How does a small protein hold on to a sheet where charged and oily side chains lie side by side? That was the problem posed by this MORN repeat protein from Flavobacteriaceae. Burying a charge costs water contacts that a partner must repay, while covering a hydrophobic patch takes a matching shape.

The target sequence was: MLMYSQHTQRFKNLTKVLEKTEVKTDTIFYSNDKPKFITVRTKFEYDGGIVKTNIGTTHVFYRNGRIARITQIDEFGNYLNEKLFDRKGNLTEERITTEIDNRAENIEDYLESESFGDFKKTINYYKFSRKTKSWYKYKEEFLNLINRKFEETQKVLNENGQIIEIKTKSYAE

The starting design, a 66-residue minibinder, was: MSKRFAKFKFIIKKKNEKGEEVQATYTVNYVGGFVKSFQSGAKLSDEEELKILLAADELIEELRRQ

Backbone model:
């Protein structure tokens, strides 16, 4: 159950009737003919119209051909896992969605409004230490959107993995 | 500003079969963990839409890195 581990039972029940009508992969190239942007799109049809979203895997590249970002997206347009790299191929950031929920009572409200979405996410940030000659996690961030309220916790870490600062911030949409 | 919300509206001016100027609007809504897009007005070609999606992706990522 790889894709369902992040989805709440409410989200699964809400979206089980949703049908995709088109899946399309497109690529944009740099002028040197190397890929720049690869995306996968789908659309959902319902009585109120058509909603479009990205699914699958988005790839973003530097002009030198190395990957800059990989974004995995579920079949409903929710971001799952993302990895960001510098031009030398080092991982600099990782974004991990740990929960996907939606408070909409029906598929029309789900499709027509972004106000009912809830999620939990962890973001890890990495940089190189000249002291230890290695890459280390220097910041992690926990982000929750629950009932239109964001809660954000940031932890700053030193090169030994010890937390040296915690900041918490809350705000409403 | 919050890095968790964005709405981008892309407006494309085109001519219809009668030579009259019409507008296509493509709206991209980003909410922290997902994107939904809505198109209204005149139709967009696949190429036009793809360019809009790239521009939106770049704007969203710039916002997320702040």
């Amino acid at each position: 159950m790889l894709m369902y581990s992040q989805h709440t039972q409410r989200f699964k029940n809400l979206t089980k009737v949703l049908e995709k009508t088109e899946v399309k992969t497109d690529t944009i190239f740099y002028s040197n003919d190397k890929p720049k942007f690869i995306t996968v799109r789908t659309k959902f049809e319902y009585d109120g119209g058509i909603v479009k979203t990205n699914i699958g895997t988005t790839h973003v590249f530097y002009r030198n051909g190395r990957i800059a970002r990989i974004t995995q997206i579920d079949e409903f347009g929710n971001y799952l896992n993302e990895k960001l790299f510098d031009r030398k191929g080092n991982l600099t950031e990782e974004r991990i969605t740990t929960e996907i929920d939606n408070r909409a009572e029906n598929i029309e409200d789900y499709l027509e409004s972004e106000s009912f979405g809830d999620f939990k996410k962890t973001i890890n940030y990495y940089k190189f230490s000249r002291k230890t000659k290695s890459w280390y996690k220097y910041k992690e961030e926990f982000l929750n959107l629950i009932n239109r309220k964001f809660e954000e916790t940031q932890k700053v870490l030193n090169e030994n993995g010890q937390i040296i600062e915690i900041k918490t911030k809350s705000y409403a949409e | 500003m919050s890095k968790r919300f964005a709405k981008f509206k892309f407006i494309i001016k085109k001519k219809n079969e009668k030579g009259e100027e019409v507008q296509a609007t493509y709206t991209v809504n980003y909410v922290g963990g997902f994107v939904k897009s809505f198109q209204s007005g005149a139709k967009l070609s696949d190429e036009e839409e793809l360019k809009i999606l790239l521009a939106a992706d770049e704007l969203i990522e710039e916002l997320r890195r702040q």

The binder laid its third strand alongside a target strand, rested its helix across the sheet, and reached a further patch with its N-terminal loop. Each variant was compared with the parent sequence, the best design up to that point, and only improvements were carried forward. All structures and binding effects here came from calculation, with no experiment behind them.

## An aspartate in the helix

D57H was predicted to be very harmful. Binder Asp57 had rested against target Phe37 and formed a salt bridge with target Arg69. Histidine touched both and still hydrogen-bonded to the arginine, but it is mostly uncharged. The likely lesson was that a neutral hydrogen bond made a poor replacement for this ion pair.

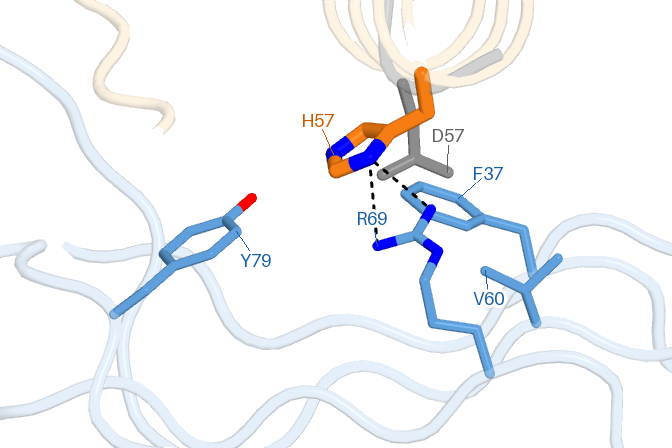
D57H near target Phe37 and Arg69, with the old side chain gray, the new one orange and target residues blue. In every panel, a dashed line is a polar contact in that particular model; the description keeps to bonds found in a majority of the models.

## The start of the third strand

The pair F34E/V35I was predicted to be harmful. Binder Phe34 had lain against target Asn78 and Glu114, whereas glutamate met Phe116. Ile35 lost the backbone hydrogen bond that valine had made to target Thr53, and only grazed Tyr79. The binder moved, also breaking its backbone bond from Gly33 to target Tyr79. Disturbed strand pairing was a plausible cause, though neither substitution was isolated.

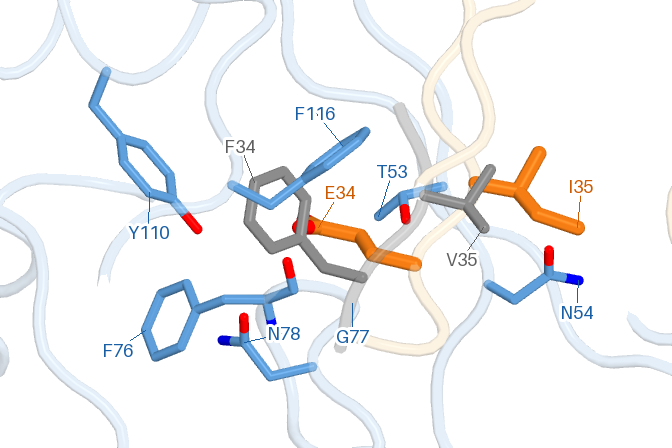
F34E/V35I with target Thr53, Asn78 and Phe116.

## Strand and helix together

For K36R/A55L/D57F, the predicted effect was harmful. Binder Arg36 kept lysine's hydrogen bond to the target backbone at Tyr110 but lost the one at Ser113. Position 55 stayed out of contact. Phe57 reached target Phe37, Thr58 and Tyr79 but gave up the Arg69 salt bridge, and the binder repositioned. That missing charge echoed D57H, although the other substitutions could have contributed.

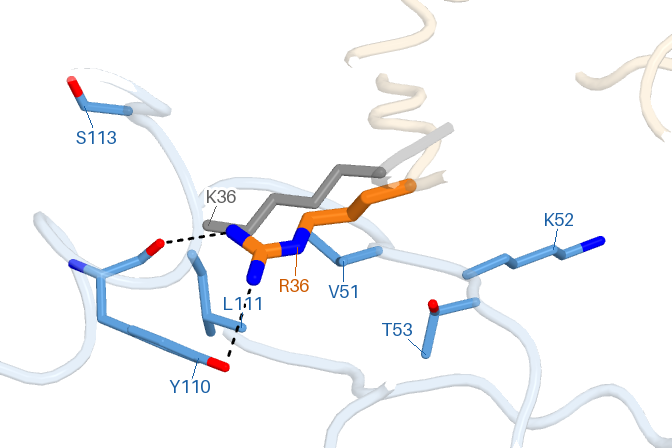
K36R beside target Val51, Tyr110 and Ser113.

## A leucine on the helix face

L54Q was predicted to be harmless, with no real gain, so the parent sequence stood. Binder Leu54 had touched target Ile28, Lys36 and Phe37, and glutamine retained Ile28 and Phe37. Its methylene groups may have supplied enough of the same packing despite the polar tip.

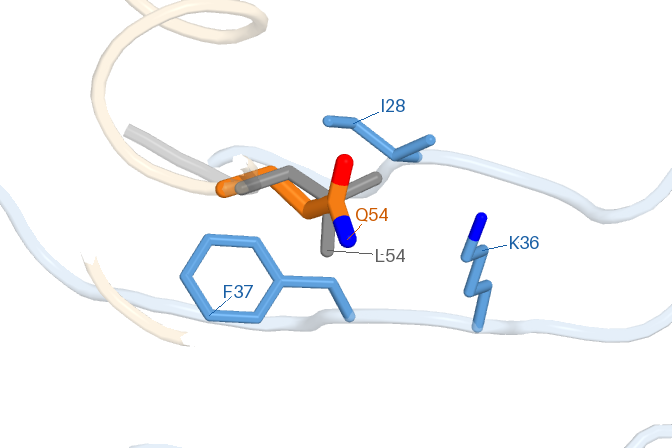
L54Q against target Ile28, Lys36 and Phe37.

## The N-terminal loop

R4F was predicted to be helpful and became the parent sequence. Binder Arg4 had formed salt bridges with target Glu141 and Glu152 while lying across Leu143, Phe150 and Tyr171. Phenylalanine surrendered the bridges and sat against Leu143 and Phe150. This hydrophobic patch apparently suited a ring better, perhaps because exposed ion pairs gain little over contact with water.

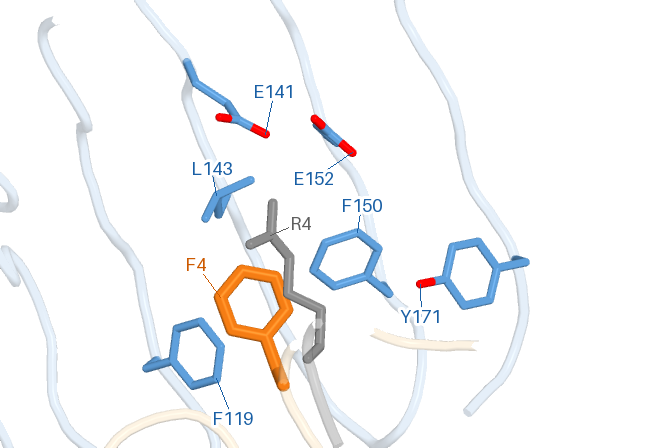
R4F among target Glu141, Leu143, Phe150, Glu152 and Tyr171.

## The turn and the helix

Together, G32E/F34R/L53I were predicted to be helpful, and all joined the parent sequence. Where binder Gly32 had only brushed target Phe119 and Lys121, glutamate lay against both and paired with the lysine, despite nearby target Glu82. Arg34 replaced ring packing with a hydrogen bond to target Asn78 and a salt bridge to Glu114. Ile53 kept the contact with target Arg41 and added Phe37. Better charge matching probably contributed, but the credit belonged to the group.

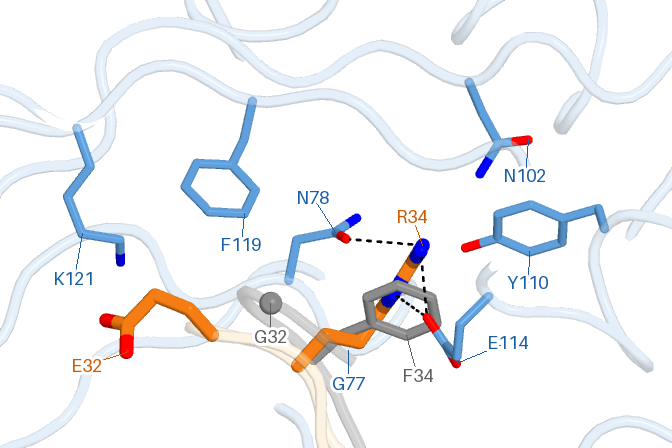
F34R and G32E with target Asn78, Glu114, Phe119 and Lys121.

## The second and third strands

T27S/S37R was predicted to be helpful, and the parent sequence took up both substitutions. Binder position 27 made no lasting contact either way. Ser37 had offered only backbone pairing with target Lys52. Arginine preserved that, stretched along target Lys52 and Thr53, and hydrogen-bonded to the Thr53 backbone and to Asn54. This made it the likelier contributor, although it was not tested alone.

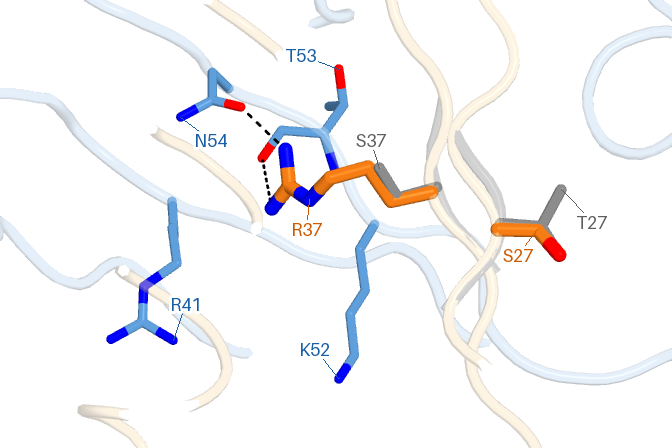
S37R and T27S, with target Lys52, Thr53 and Asn54.

## A ring at position 37

The prediction for R37Y was harmless but no better, and arginine stayed. Binder Tyr37 lost the hydrogen bond to the target's Thr53 backbone, yet kept the Lys52 backbone pairing, the packing along that strand and the bond to Asn54. Reach and hydrogen bonding therefore seemed more important here than positive charge.

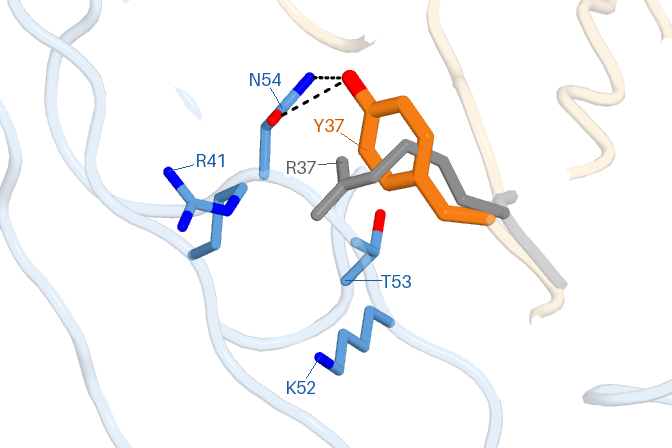
R37Y alongside target Lys52, Thr53 and Asn54.

## Two charges in the helix

D57S/R64F was predicted to be severely harmful. Binder Ser57 hydrogen-bonded to target Arg69 but lost the salt bridge and the Phe37 contact. Binder Arg64 had paired with target Glu82 and leaned on Tyr79 and Arg95, whereas phenylalanine merely skimmed Arg95. Removing ion pairs at both positions offered a reasonable explanation, though their shares could not be separated.

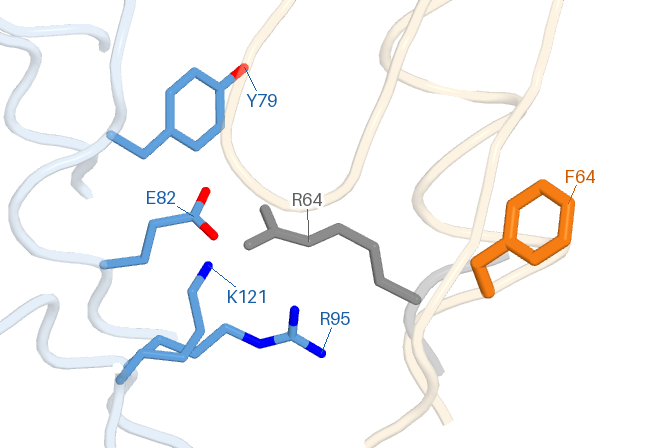
R64F near target Tyr79, Glu82 and Arg95.

## Positions 39 and 64

Q39F/R64K was predicted to be highly harmful. Binder Gln39 had hydrogen-bonded to target Lys52, and phenylalanine found no regular partner. Lys64 preserved the salt bridge to target Glu82 but no longer touched Tyr79. Arginine's flat guanidinium group may fit beside that ring better than lysine's tip does, but the change at 39 clouded the comparison.

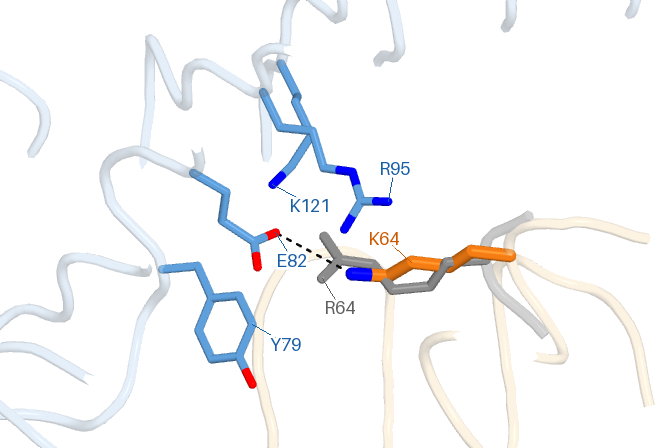
R64K with target Tyr79, Glu82 and Arg95.

## Along the helix

With L50G/E61D/R64Q, the change was predicted to be very harmful. The complex could not be modelled reliably, so the new contacts were unknown. In the parent sequence, binder Leu50 had covered target Asp26 and Ile28, Glu61 had bridged Arg69 and Arg95, and Arg64 had paired with Glu82. Glycine removes a side chain and tends to loosen helices, aspartate shortens the reach, and glutamine drops the charge. Any of these could have mattered.

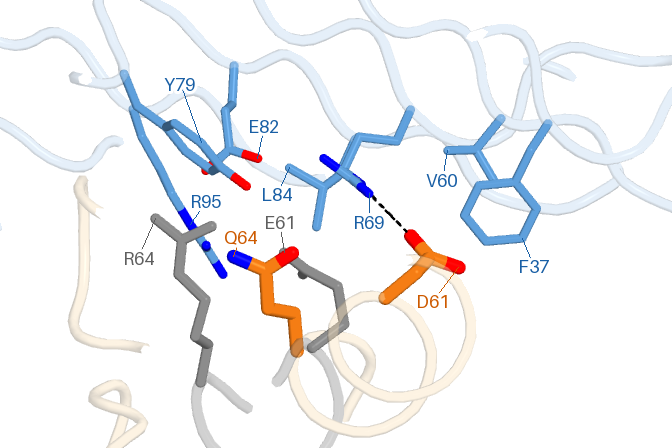
E61D and R64Q near target Arg69, Glu82 and Arg95.

## The N-terminus and the turn

K3E/G33V/R34N was predicted to be harmful. Binder Lys3 had by now paired with target Glu141 and Glu152; glutamate, presumably repelled, made no lasting contact. Val33 kept its backbone bond to target Tyr79 and added Phe119. Asn34 hydrogen-bonded to target Asn78 and the backbone of Phe76 and Gly77, in a region Arg34 only grazed in this parent sequence. These gains apparently failed to offset the losses, which included some packing by binder Phe4 and Glu32.

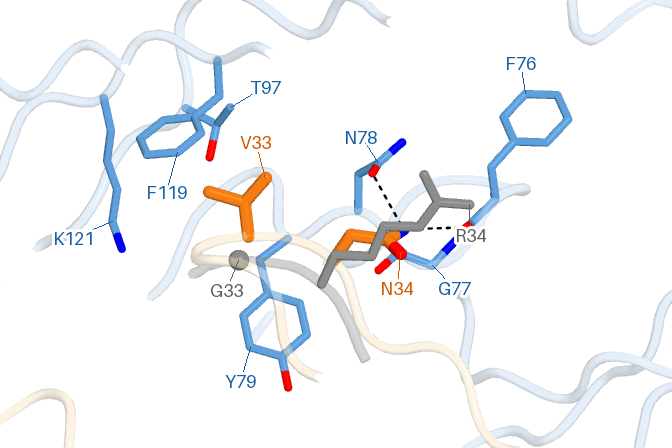
R34N and G33V with target Phe76, Gly77, Asn78, Tyr79 and Phe119.

## Position 39 alone

On its own, Q39Y was predicted to be harmful. The binder's tyrosine lost glutamine's hydrogen bond to target Lys52 and gained nothing, just as phenylalanine had. That bond had also vanished with R4F and R37Y without a net penalty, however, so the contacts did not fully explain the result. A bulky ring may simply fit poorly here.

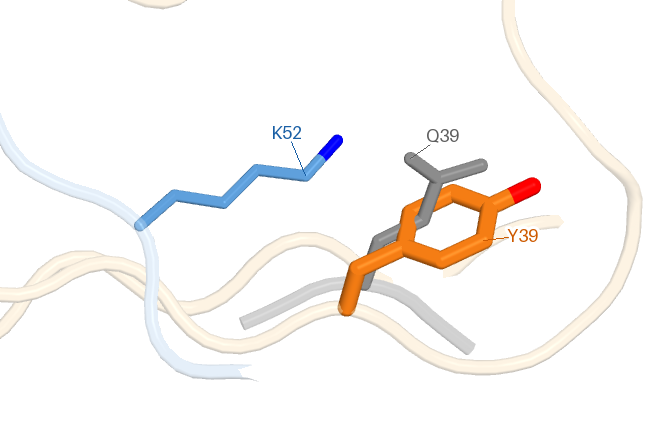
Q39Y beside target Lys52.

## Two strands and the top of the helix

A large harmful effect was predicted for Y26F/V35I/D46H. Binder Phe26 lost tyrosine's faint contact with target Lys52, while Ile35 kept the backbone bond to Thr53. His46 exchanged aspartate's salt bridges to target Lys24 and Arg41 for hydrogen bonds to Asp26 and Arg41. That lost charge was the most visible suspect, though V35I had also appeared in an earlier unfavorable variant.

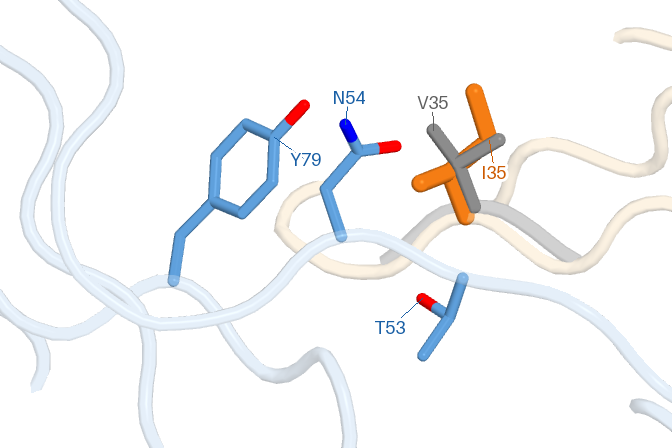
V35I near target Thr53, Asn54 and Tyr79.

## Two glutamates

E32P/E61R was predicted to be harmful. Binder Pro32 touched target Phe116 and Phe119 but lost the Lys121 salt bridge. Arg61 placed a positive charge beside target Arg69, where glutamate had paired with both Arg69 and Arg95. Binder Phe4 also came away from its patch. Repulsion and a stiffened turn were both plausible causes.

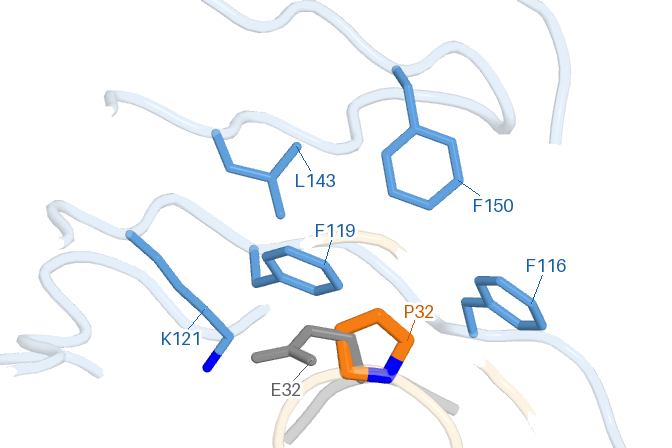
E32P with target Phe116, Phe119 and Lys121.

## Aromatics and a charge reversal

The combination F4W/R37E/F38Y was predicted to be harmful. Binder Trp4 kept phenylalanine's contacts, added target Ile123 and hydrogen-bonded to Tyr171. Tyr38 stayed on target Val51 and added a bond to the Leu111 backbone. Glu37 paired with target Arg41 but lost the packing along Lys52 and Thr53 and the bond to Asn54. Binder Asp46 meanwhile lost its own bridge to target Arg41, so the new glutamate may have competed for an existing partner.

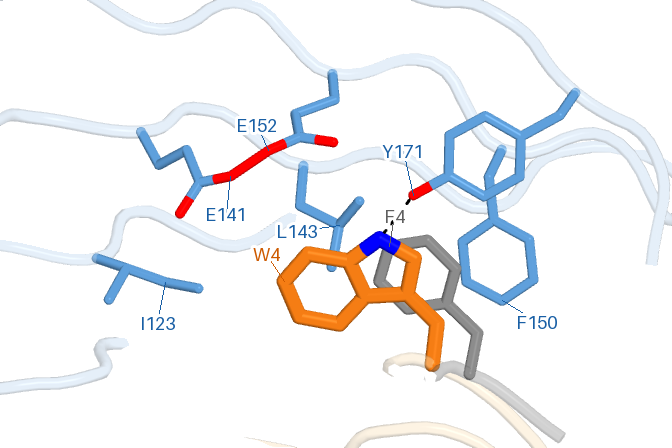
F4W among target Ile123, Leu143, Phe150 and Tyr171.

## What the target wants

The best design carried R4F/T27S/G32E/F34R/S37R/L53I. It was predicted to be far better than the start, with a confidently modelled interface.

Its sequence was: MSKFFAKFKFIIKKKNEKGEEVQATYSVNYVEGRVKRFQSGAKLSDEEELKIILAADELIEELRRQ

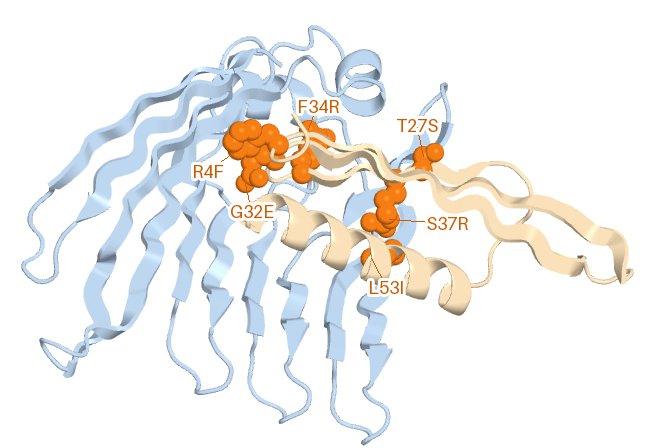
The final complex, with the target pale blue, the binder pale orange and side chains that differ from the start as orange spheres.

The predictions favored a binder helix that answered the target's charges: Asp46 for target Lys24 and Arg41, Glu49 for Arg41 and Lys52, Asp57 for Arg69, Glu61 for Arg69 and Arg95, and Arg64 for Glu82. Among these, only Asp57 was tested alone. Between them, binder Leu50, Ile53 and Leu54 covered the surface around target Ile28 and Phe37, with glutamine tolerated at 54.

Elsewhere, the predictions favored phenylalanine at binder position 4 for target Leu143 and Phe150, with Lys3 serving the neighboring glutamates. They also favored designs with Glu32 facing target Lys121, Lys36 reaching the backbone from target Tyr110 to Ser113, and intact backbone bonds from binder positions 33, 35 and 37. Position 37 suited a long hydrogen-bonding side chain, either arginine or tyrosine.

The changes to avoid, on these predictions, were neutralizing or reversing the helix charges, replacing Arg64 even with lysine, and putting an aromatic ring at 39, bearing in mind that most of this evidence came from combined substitutions.